Student: The target is a ChrR-like cupin domain-containing protein from Agaricomycotina: MPKPQTEFQDSAAIPAAYITPADPASTGHTTIRVLSRDPETGDQTAILHHPPGAEWGEAGGVTHVYYEECVILKGRIYDKSLGKWFGPGNFCCRNPGMVHGPYMSDEKEGCEEIAYIRYPPKA

The starting nanobody, numbered sequentially along its chain, is: QVQLQESGGGLVQAGGSLKLSCTASGLYFPMMVMGWFRQIARKKREFVASIPGFRGTANYLDSVKGRFIISRDDAKNTLYLQMNSLKPEDTAVYYCAARSADGSRDFEESYAYWGQGTQVTVSS

This is the structural model for those sequences.
């Protein structure tokens, strides 16, 4: 099934929900607002919000388990493994198996990103 | 604001069946790995079963494999555990729990959110 069609609407009106952090010691939990989702595959486009001063991910990074492409919209994210901050317009592409993170967000603005998430077919 | 609530526990005869439910709120349930743990008196909580979101394969403790069936209904934000062929050694408090799909291990410390538990007692 394709994603349901929608007209322009304000993404801020979409309810946010928490997603579980990869590390229980993570601070400031990330929320997700799902803009569109294919109910058969689970493929989705969403906005992720990392609150100000959040830290997440595991020491040594986490192994990604779905396809994800992201573009930063606001604030910035520090990638502790790369040792660099990344602000608006930066993007990444993650395939299953990629080790990435850990991260922290800007102390004042946090970080907001748009994510395109796809799931592998069942093996 | 995150809440996991178990139900369906109780007393059952050995060889019997019981179905546990867990409802979740505040979480984006479809992306969570959902799991069941149990605590036999005064012991560390042990992993029982987990089920990843979309297209994931369930994982089971060896001693329950073939007897217990984990399932989920993402539309109702509800996790289930069908427990068949129950034995007295299955007597425990059963906990619903949620973790990120990243990190991928079913150890107790990988789960960030927990329910209050529901007692299952299996008599001979």
């Amino acid at each position: 099934m394709p994603k349901p069609q929608t007209e322009f609407q304000d993404s801020a009106a979409i309810p946010a929900a928490y997603i579980t952090p990869a590390d229980p010691a993570s601070t400031g939990h990330t929320t997700i607002r799902v803009l569109s989702r294919d109910p058969e595959t689970g493929d989705q486009t969403a906005i992720l919000h990392h609150p100000p001063g959040a830290e997440w991910g595991e020491a040594g990074g986490v192994t990604h388990v779905y396809y994800e492409e992201c573009v930063i919209l606001k604030g910035r994210i520090y990638d502790k493994s790369l040792g660099k901050w990344f602000g608006p317009g930066n993007f990444c592409c993650r395939n299953p198996g990629m080790v990435h993170g850990p991260y922290m967000s800007d102390e004042k603005e946090g970080c907001e990103e748009i994510a395109y998430i796809r799931y592998p077919p069942k093996a | 604001q995150v809440q996991l609530q178990e139900s369906g526990g109780g007393l059952v005869q050995a060889g019997g069946s019981l179905k546990l439910s867990c409802t979740a709120s505040g979480l984006y349930f479809p992306m969570m790995v959902m799991g069941w743990f149990r605590q036999i008196a005064r012991k560390k909580r042990e992993f029982v079963a987990s089920i990843p979101g979309f297209r994931g394969t369930a994982n089971y403790l060896d001693s329950v494999k073939g007897r217990f069936i984990i399932s989920r209904d993402d539309a109702k934000n509800t996790l289930y555990l069908q427990m068949n062929s129950l034995k007295p050694e299955d007597t425990a408090v059963y906990y619903c729990a949620a973790r990120s799909a990243d990190g991928s291990r079913d150890f107790e410390e990988s789960y960030a959110y927990w329910g209050q538990g529901t007692q299952v007692t299996v008599s001979s």

Tutor: All structures and binding effects here are computed, not measured, and may be mistaken.

Student: Is predicted binding enhanced by Phe54Leu in the binder's CDR2?

Tutor: No, it is essentially unaltered. Phe54 lies against the target's Arg37, Gly42 and Tyr119, whereas the smaller leucine meets Thr41. Binder Gly103 also gains a backbone hydrogen bond to target Thr63. The changes may offset each other, and the starting design remains the parent.

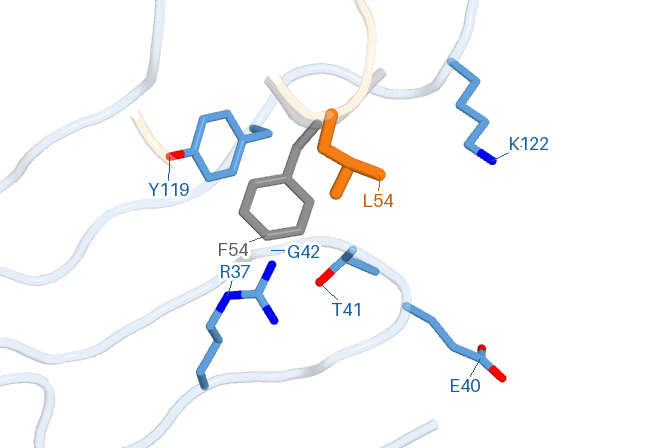
Phe54Leu near target Arg37, Thr41, Gly42 and Tyr119, with the old side chain gray, the new one orange and target residues blue. Dashes in these pictures mark polar contacts in a single prediction; the description keeps to bonds found in a majority of the models.

Student: Sort Ala101Pro with Gly103Tyr, both in CDR3: stronger binder, weaker binder or no change?

Tutor: A stronger binder, as predicted, and the new parent. Both old residues only graze the target. Pro101 now rests on its Tyr66, while Tyr103 covers its Gly57 and Glu58 and hydrogen-bonds to the Gly57 backbone. Binder Asp102 leaves target Val62 and, along with Ser104, hydrogen-bonds to Glu58, which also forms a salt bridge with binder Arg105. A stiffer loop and an added ring may both help.

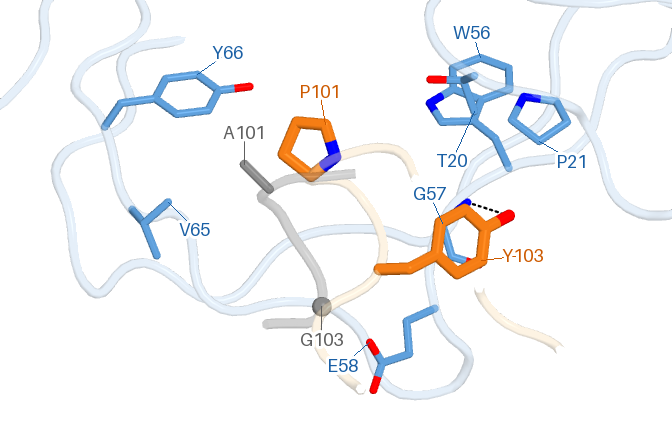
Ala101Pro and Gly103Tyr near target Gly57, Glu58, Val65 and Tyr66.

Student: Does Thr57Ile in CDR2 with Ser104Ile in CDR3 retain, exceed or fall short of the parent's modelled binding?

Tutor: It falls short. Binder position 57 makes no lasting contact either way. Ser104 hydrogen-bonds to target Glu58, but isoleucine, lacking a hydroxyl, leans on target Thr63 instead. Binder Asp102 and Tyr103 also lose their bonds to the target backbone, so a disturbed polar network is the likely cost.

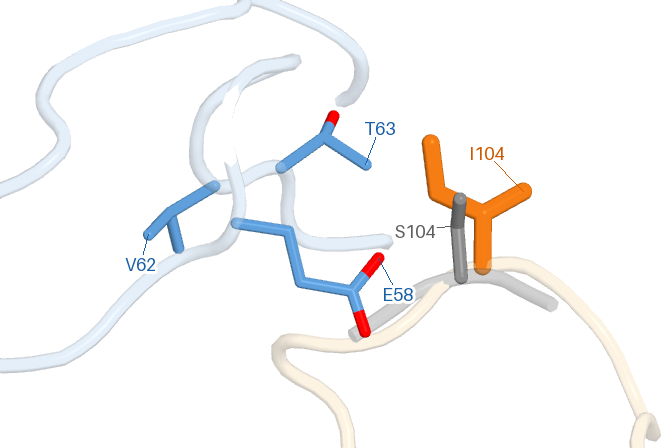
Ser104Ile near target Glu58, Val62 and Thr63.

Student: Do Phe54His, Tyr103Gly and Arg105Asp together enhance predicted binding?

Tutor: No, they diminish it. His54 trades the target's Arg37 and Tyr119 for a hydrogen bond to its Thr41 backbone. Gly103 bonds to target Thr63 but has no ring to cover Gly57 and Glu58. Asp105 loses the salt bridge and may be repelled by Glu58, which binder Asp102 and Ser104 also release. Losing that anchor could explain the drop.

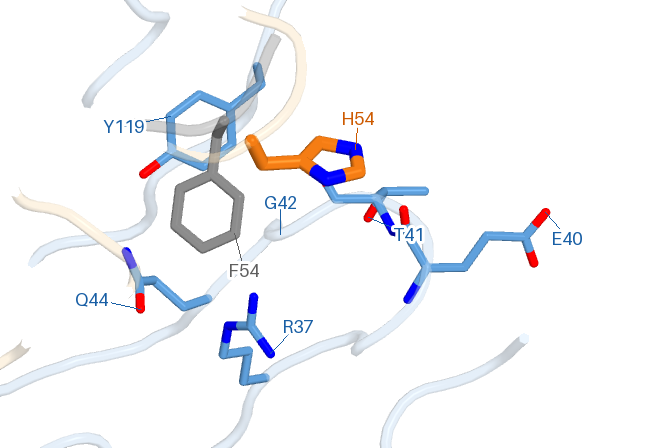
Phe54His near target Arg37, Thr41, Gly42 and Tyr119.

Student: Which bin suits Gly26Asp in CDR1 with Pro101Lys and Tyr103Phe?

Tutor: A much weaker binder in the prediction. Asp26 preserves the backbone pairing with target Tyr18, and Lys101 still touches target Tyr66, adding a hydrogen bond. Phe103 keeps the ring contacts but cannot bond to target Gly57, and binder Asp102 loses its bond to Glu58. These modest changes hardly explain so large a fall; losing proline's rigidity or glycine's freedom may contribute.

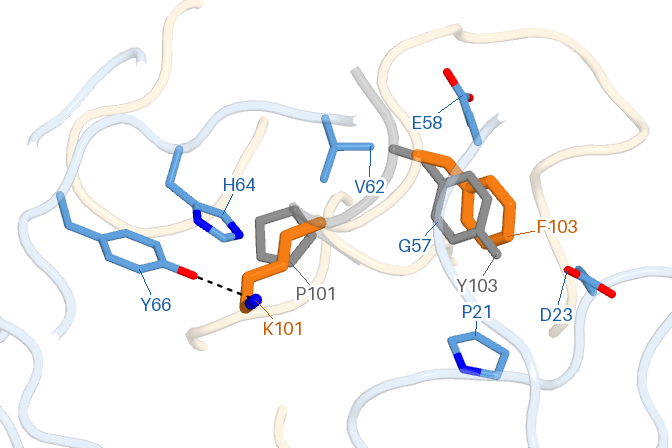
Pro101Lys and Tyr103Phe near target Gly57, Glu58 and Tyr66.

Student: How does Met32Asp in CDR1 with Arg55Met in CDR2 compare with the parent?

Tutor: Its computed binding falls short. Asp32 exchanges nonpolar contact with target Ile19 for a hydrogen bond to Thr20. Met55 stays against target Pro121 and Lys122 but lacks arginine's bond to the Pro120 backbone. The binder shifts, pulling its Met31 off target Ile117 and its Pro101 off Tyr66. Either mutation could be responsible.

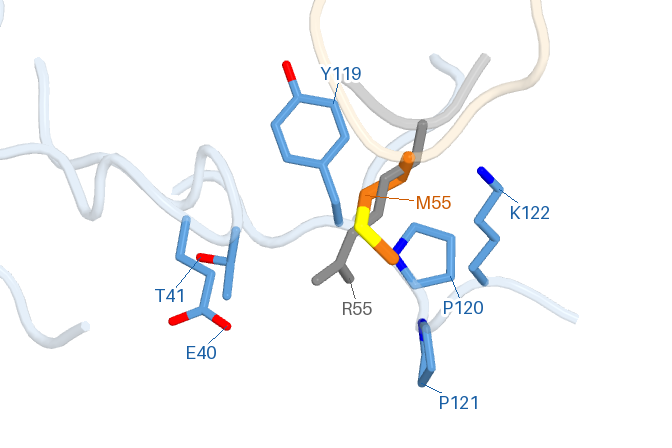
Arg55Met near target Thr41, Pro120, Pro121 and Lys122.

Student: Is binding expected to improve with Leu27Glu in CDR1 and Tyr113Ile in CDR3?

Tutor: No, it is greatly diminished, and the variant cannot be placed reliably, so its contacts are unknown. In the parent, Leu27 touches target Tyr18, while Tyr113 lies against target Pro21 and His29 and hydrogen-bonds to the histidine. Glutamate is a poor substitute for a greasy contact, and isoleucine cannot make that bond, so both are suspects.

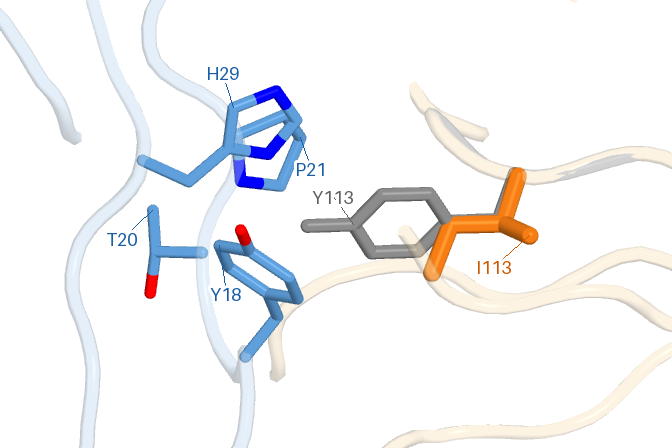
Tyr113Ile, overlaid on the parent's pose, near target Thr20, Pro21 and His29.

Student: Is Met31Gln in CDR1 stronger, weaker or unchanged?

Tutor: A weaker binder, by prediction. Methionine reaches the target's Tyr66 and Ile117. Glutamine leaves both, touching Ile19 and hydrogen-bonding to Gln44 instead. This mutation comes alone, so it suggests that filling the nonpolar patch is worth more than a new polar bond.

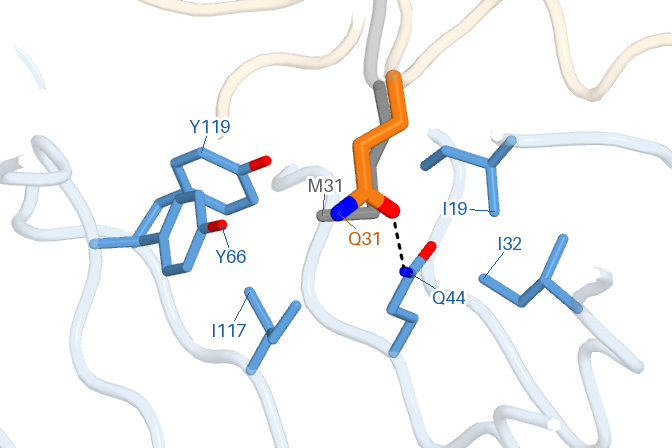
Met31Gln near target Ile19, Gln44, Tyr66 and Ile117.

Student: Does Tyr28Arg in CDR1 with Phe54Leu retain the parent's modelled binding?

Tutor: It falls far short, and no trustworthy placement emerges. In the parent, Tyr28 pairs its backbone with target Tyr18, rests on Ile32 and Val34, and hydrogen-bonds to Gln44. A charged arginine probably suits that largely nonpolar surface badly. Phe54Leu alone makes little difference in the starting design, which points toward Tyr28Arg.

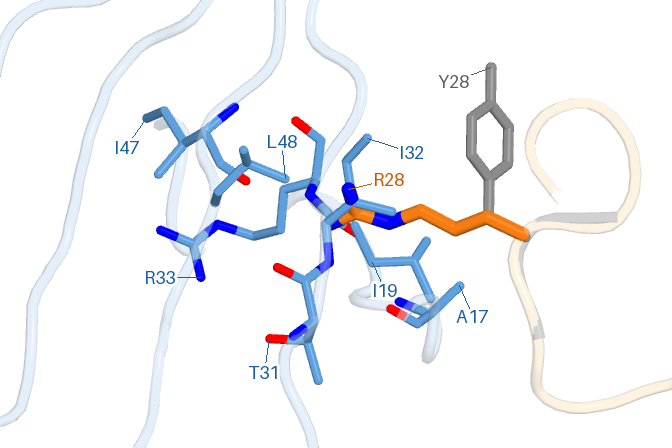
Tyr28Arg, overlaid on the parent's pose, near target Ala17, Ile19 and Ile32.

Student: Does Asp102Trp in CDR3 enhance predicted binding?

Tutor: Yes, it does, and this becomes the parent. Aspartate touches target Trp56 and pairs its backbone with Glu58. Tryptophan keeps both contacts and also reaches the target's Ile19, Thr20 and Thr30. Its broad ring probably fills space that aspartate leaves empty, while removing a negative charge near Glu58.

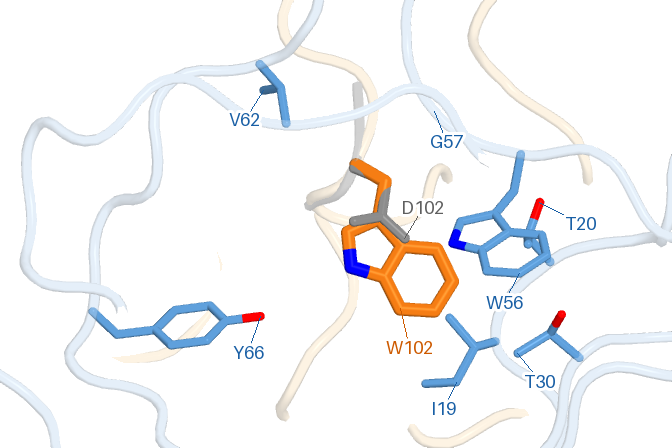
Asp102Trp near target Ile19, Thr20, Thr30 and Trp56.

Student: Where would you sort Val33Thr in CDR1 with Arg105Lys and Ala112Ser in CDR3?

Tutor: As a stronger predicted binder, so all three carry forward. Position 33 stays clear of the target, Lys105 keeps the salt bridge to target Glu58, and Ser112 touches target Pro21 as alanine does. Binder Pro101 gains contact with Ile19, while binder Tyr113 leaves Ile19 and Leu27 leaves Tyr18. The contacts offer no clear reason for the gain.

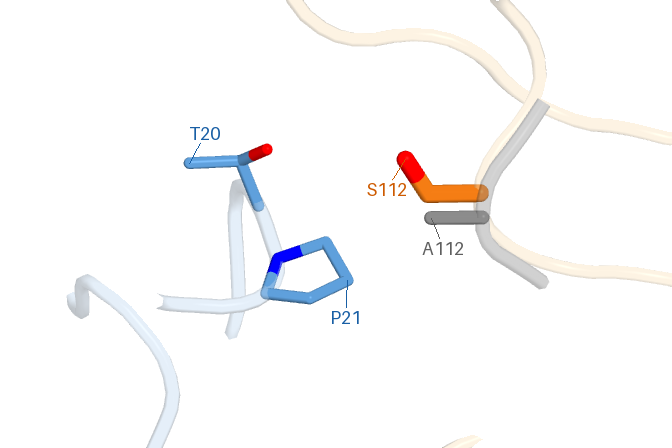
Ala112Ser near target Thr20 and Pro21.

Student: Does Met32Tyr retain, exceed or fall short of that parent?

Tutor: It falls far short in the prediction. Tyrosine keeps methionine's contact with target Ile19 and adds hydrogen bonds to the backbone of Ile19 and Thr20. However, binder Gly26 loses its bond to target Tyr18, and binder Tyr113 its bond to Thr20. The rigid ring may unsettle how the neighboring loops sit along this strand.

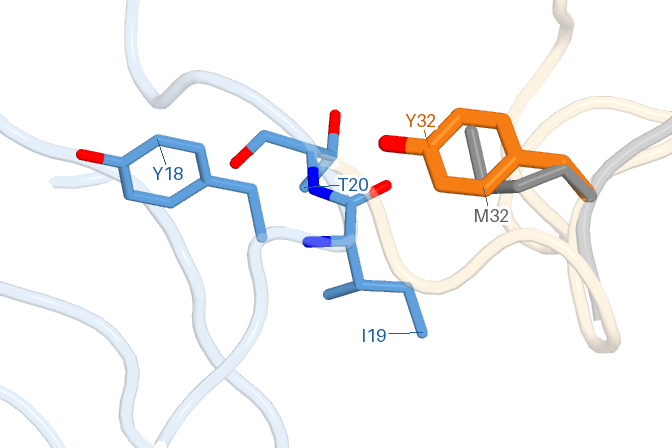
Met32Tyr near target Tyr18, Ile19 and Thr20.

Student: Is computed binding enhanced by Pro101Ala, Trp102Asp and Ser112Ala together?

Tutor: No, it is sharply diminished. Ala101 gives up the target's Ile19 and Tyr66 and merely brushes Val62. Asp102 keeps Trp56 and the Glu58 bond but loses the target's Ile19, Thr20, Thr30, His50 and Tyr103. Ala112 still touches target Pro21. The earlier gain from Asp102Trp alone suggests that removing the tryptophan explains at least part of this.

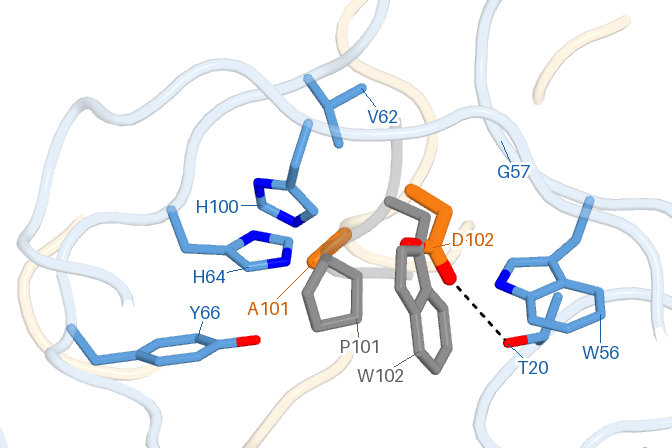
Pro101Ala and Trp102Asp near target Thr20, Trp56, Val62 and Tyr66.

Student: Which bin takes Met31Val with Pro101Glu?

Tutor: A far weaker binder, as modelled. Both original residues press against target Ile19 and Tyr66, and Met31 also reaches Ile117. The shorter valine scarcely meets the target, and glutamate offers only a hydrogen bond to Tyr66. Binder Tyr28 also lets go of target Gln44. The pair seems to strip the shared nonpolar patch of its cover.

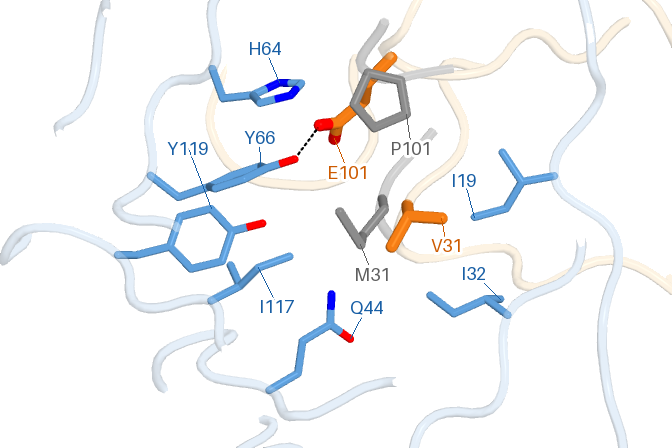
Met31Val and Pro101Glu near target Ile19, Gln44, Tyr66 and Ile117.

Student: How does Tyr103Leu with Tyr113Met measure up to the parent?

Tutor: Its predicted binding falls far short. Leu103 touches target Ala22 and Glu58 but loses Gly57. Met113 keeps contact with target Thr20, but loses Pro21, His29 and tyrosine's hydrogen bonds. Binder Trp102 also loses its backbone bond to Glu58. Nonpolar bulk alone apparently cannot replace both tyrosines, though their shares are not separated.

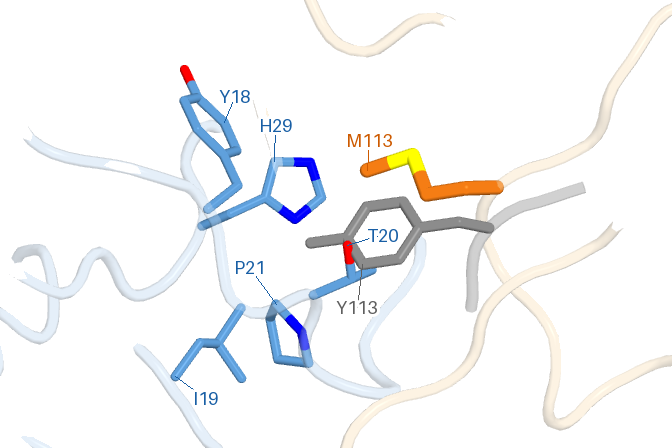
Tyr113Met near target Thr20, Pro21 and His29.

Student: Which design comes out best overall?

Tutor: The one carrying Val33Thr, Ala101Pro, Asp102Trp, Gly103Tyr, Arg105Lys and Ala112Ser. It is predicted to bind far better than the start, with a confidently modelled interface: QVQLQESGGGLVQAGGSLKLSCTASGLYFPMMTMGWFRQIARKKREFVASIPGFRGTANYLDSVKGRFIISRDDAKNTLYLQMNSLKPEDTAVYYCAARSPWYSKDFEESYSYWGQGTQVTVSS

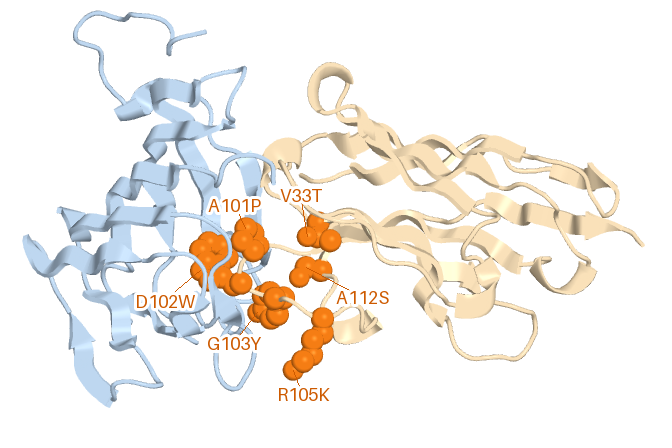
The whole final complex, with the target pale blue, the binder pale orange and side chains that differ from the start as orange spheres.

Student: What does this target want from a binder?

Tutor: The predictions favor nonpolar cover around the target's Ile19 and Tyr66, supplied by the binder's flexible Met31 and Met32, compact Pro101 and large Trp102, which extends to target Trp56. Single mutations support the choices at 31, 32 and 102 most directly.

Around that core, they favor rings that also hydrogen-bond: binder Tyr28 at target Gln44, Tyr103 at Gly57 and Tyr113 at His29. The binder's Gly26 and Tyr28 pair their backbones with target Tyr18, Ser104 and a positive residue at 105 hold target Glu58, and Arg55 bonds to the backbone around target Pro120. Much of this evidence comes from combined mutations. Binder position 54 tolerates leucine.

The predictions disfavor glutamine at 31, tyrosine at 32 and aspartate at 102 and, less certainly, charges at 28 or 101, an acid at 105 and loss of those tyrosines. A new hydrogen bond is not expected to help here when it costs nonpolar packing or existing backbone bonds.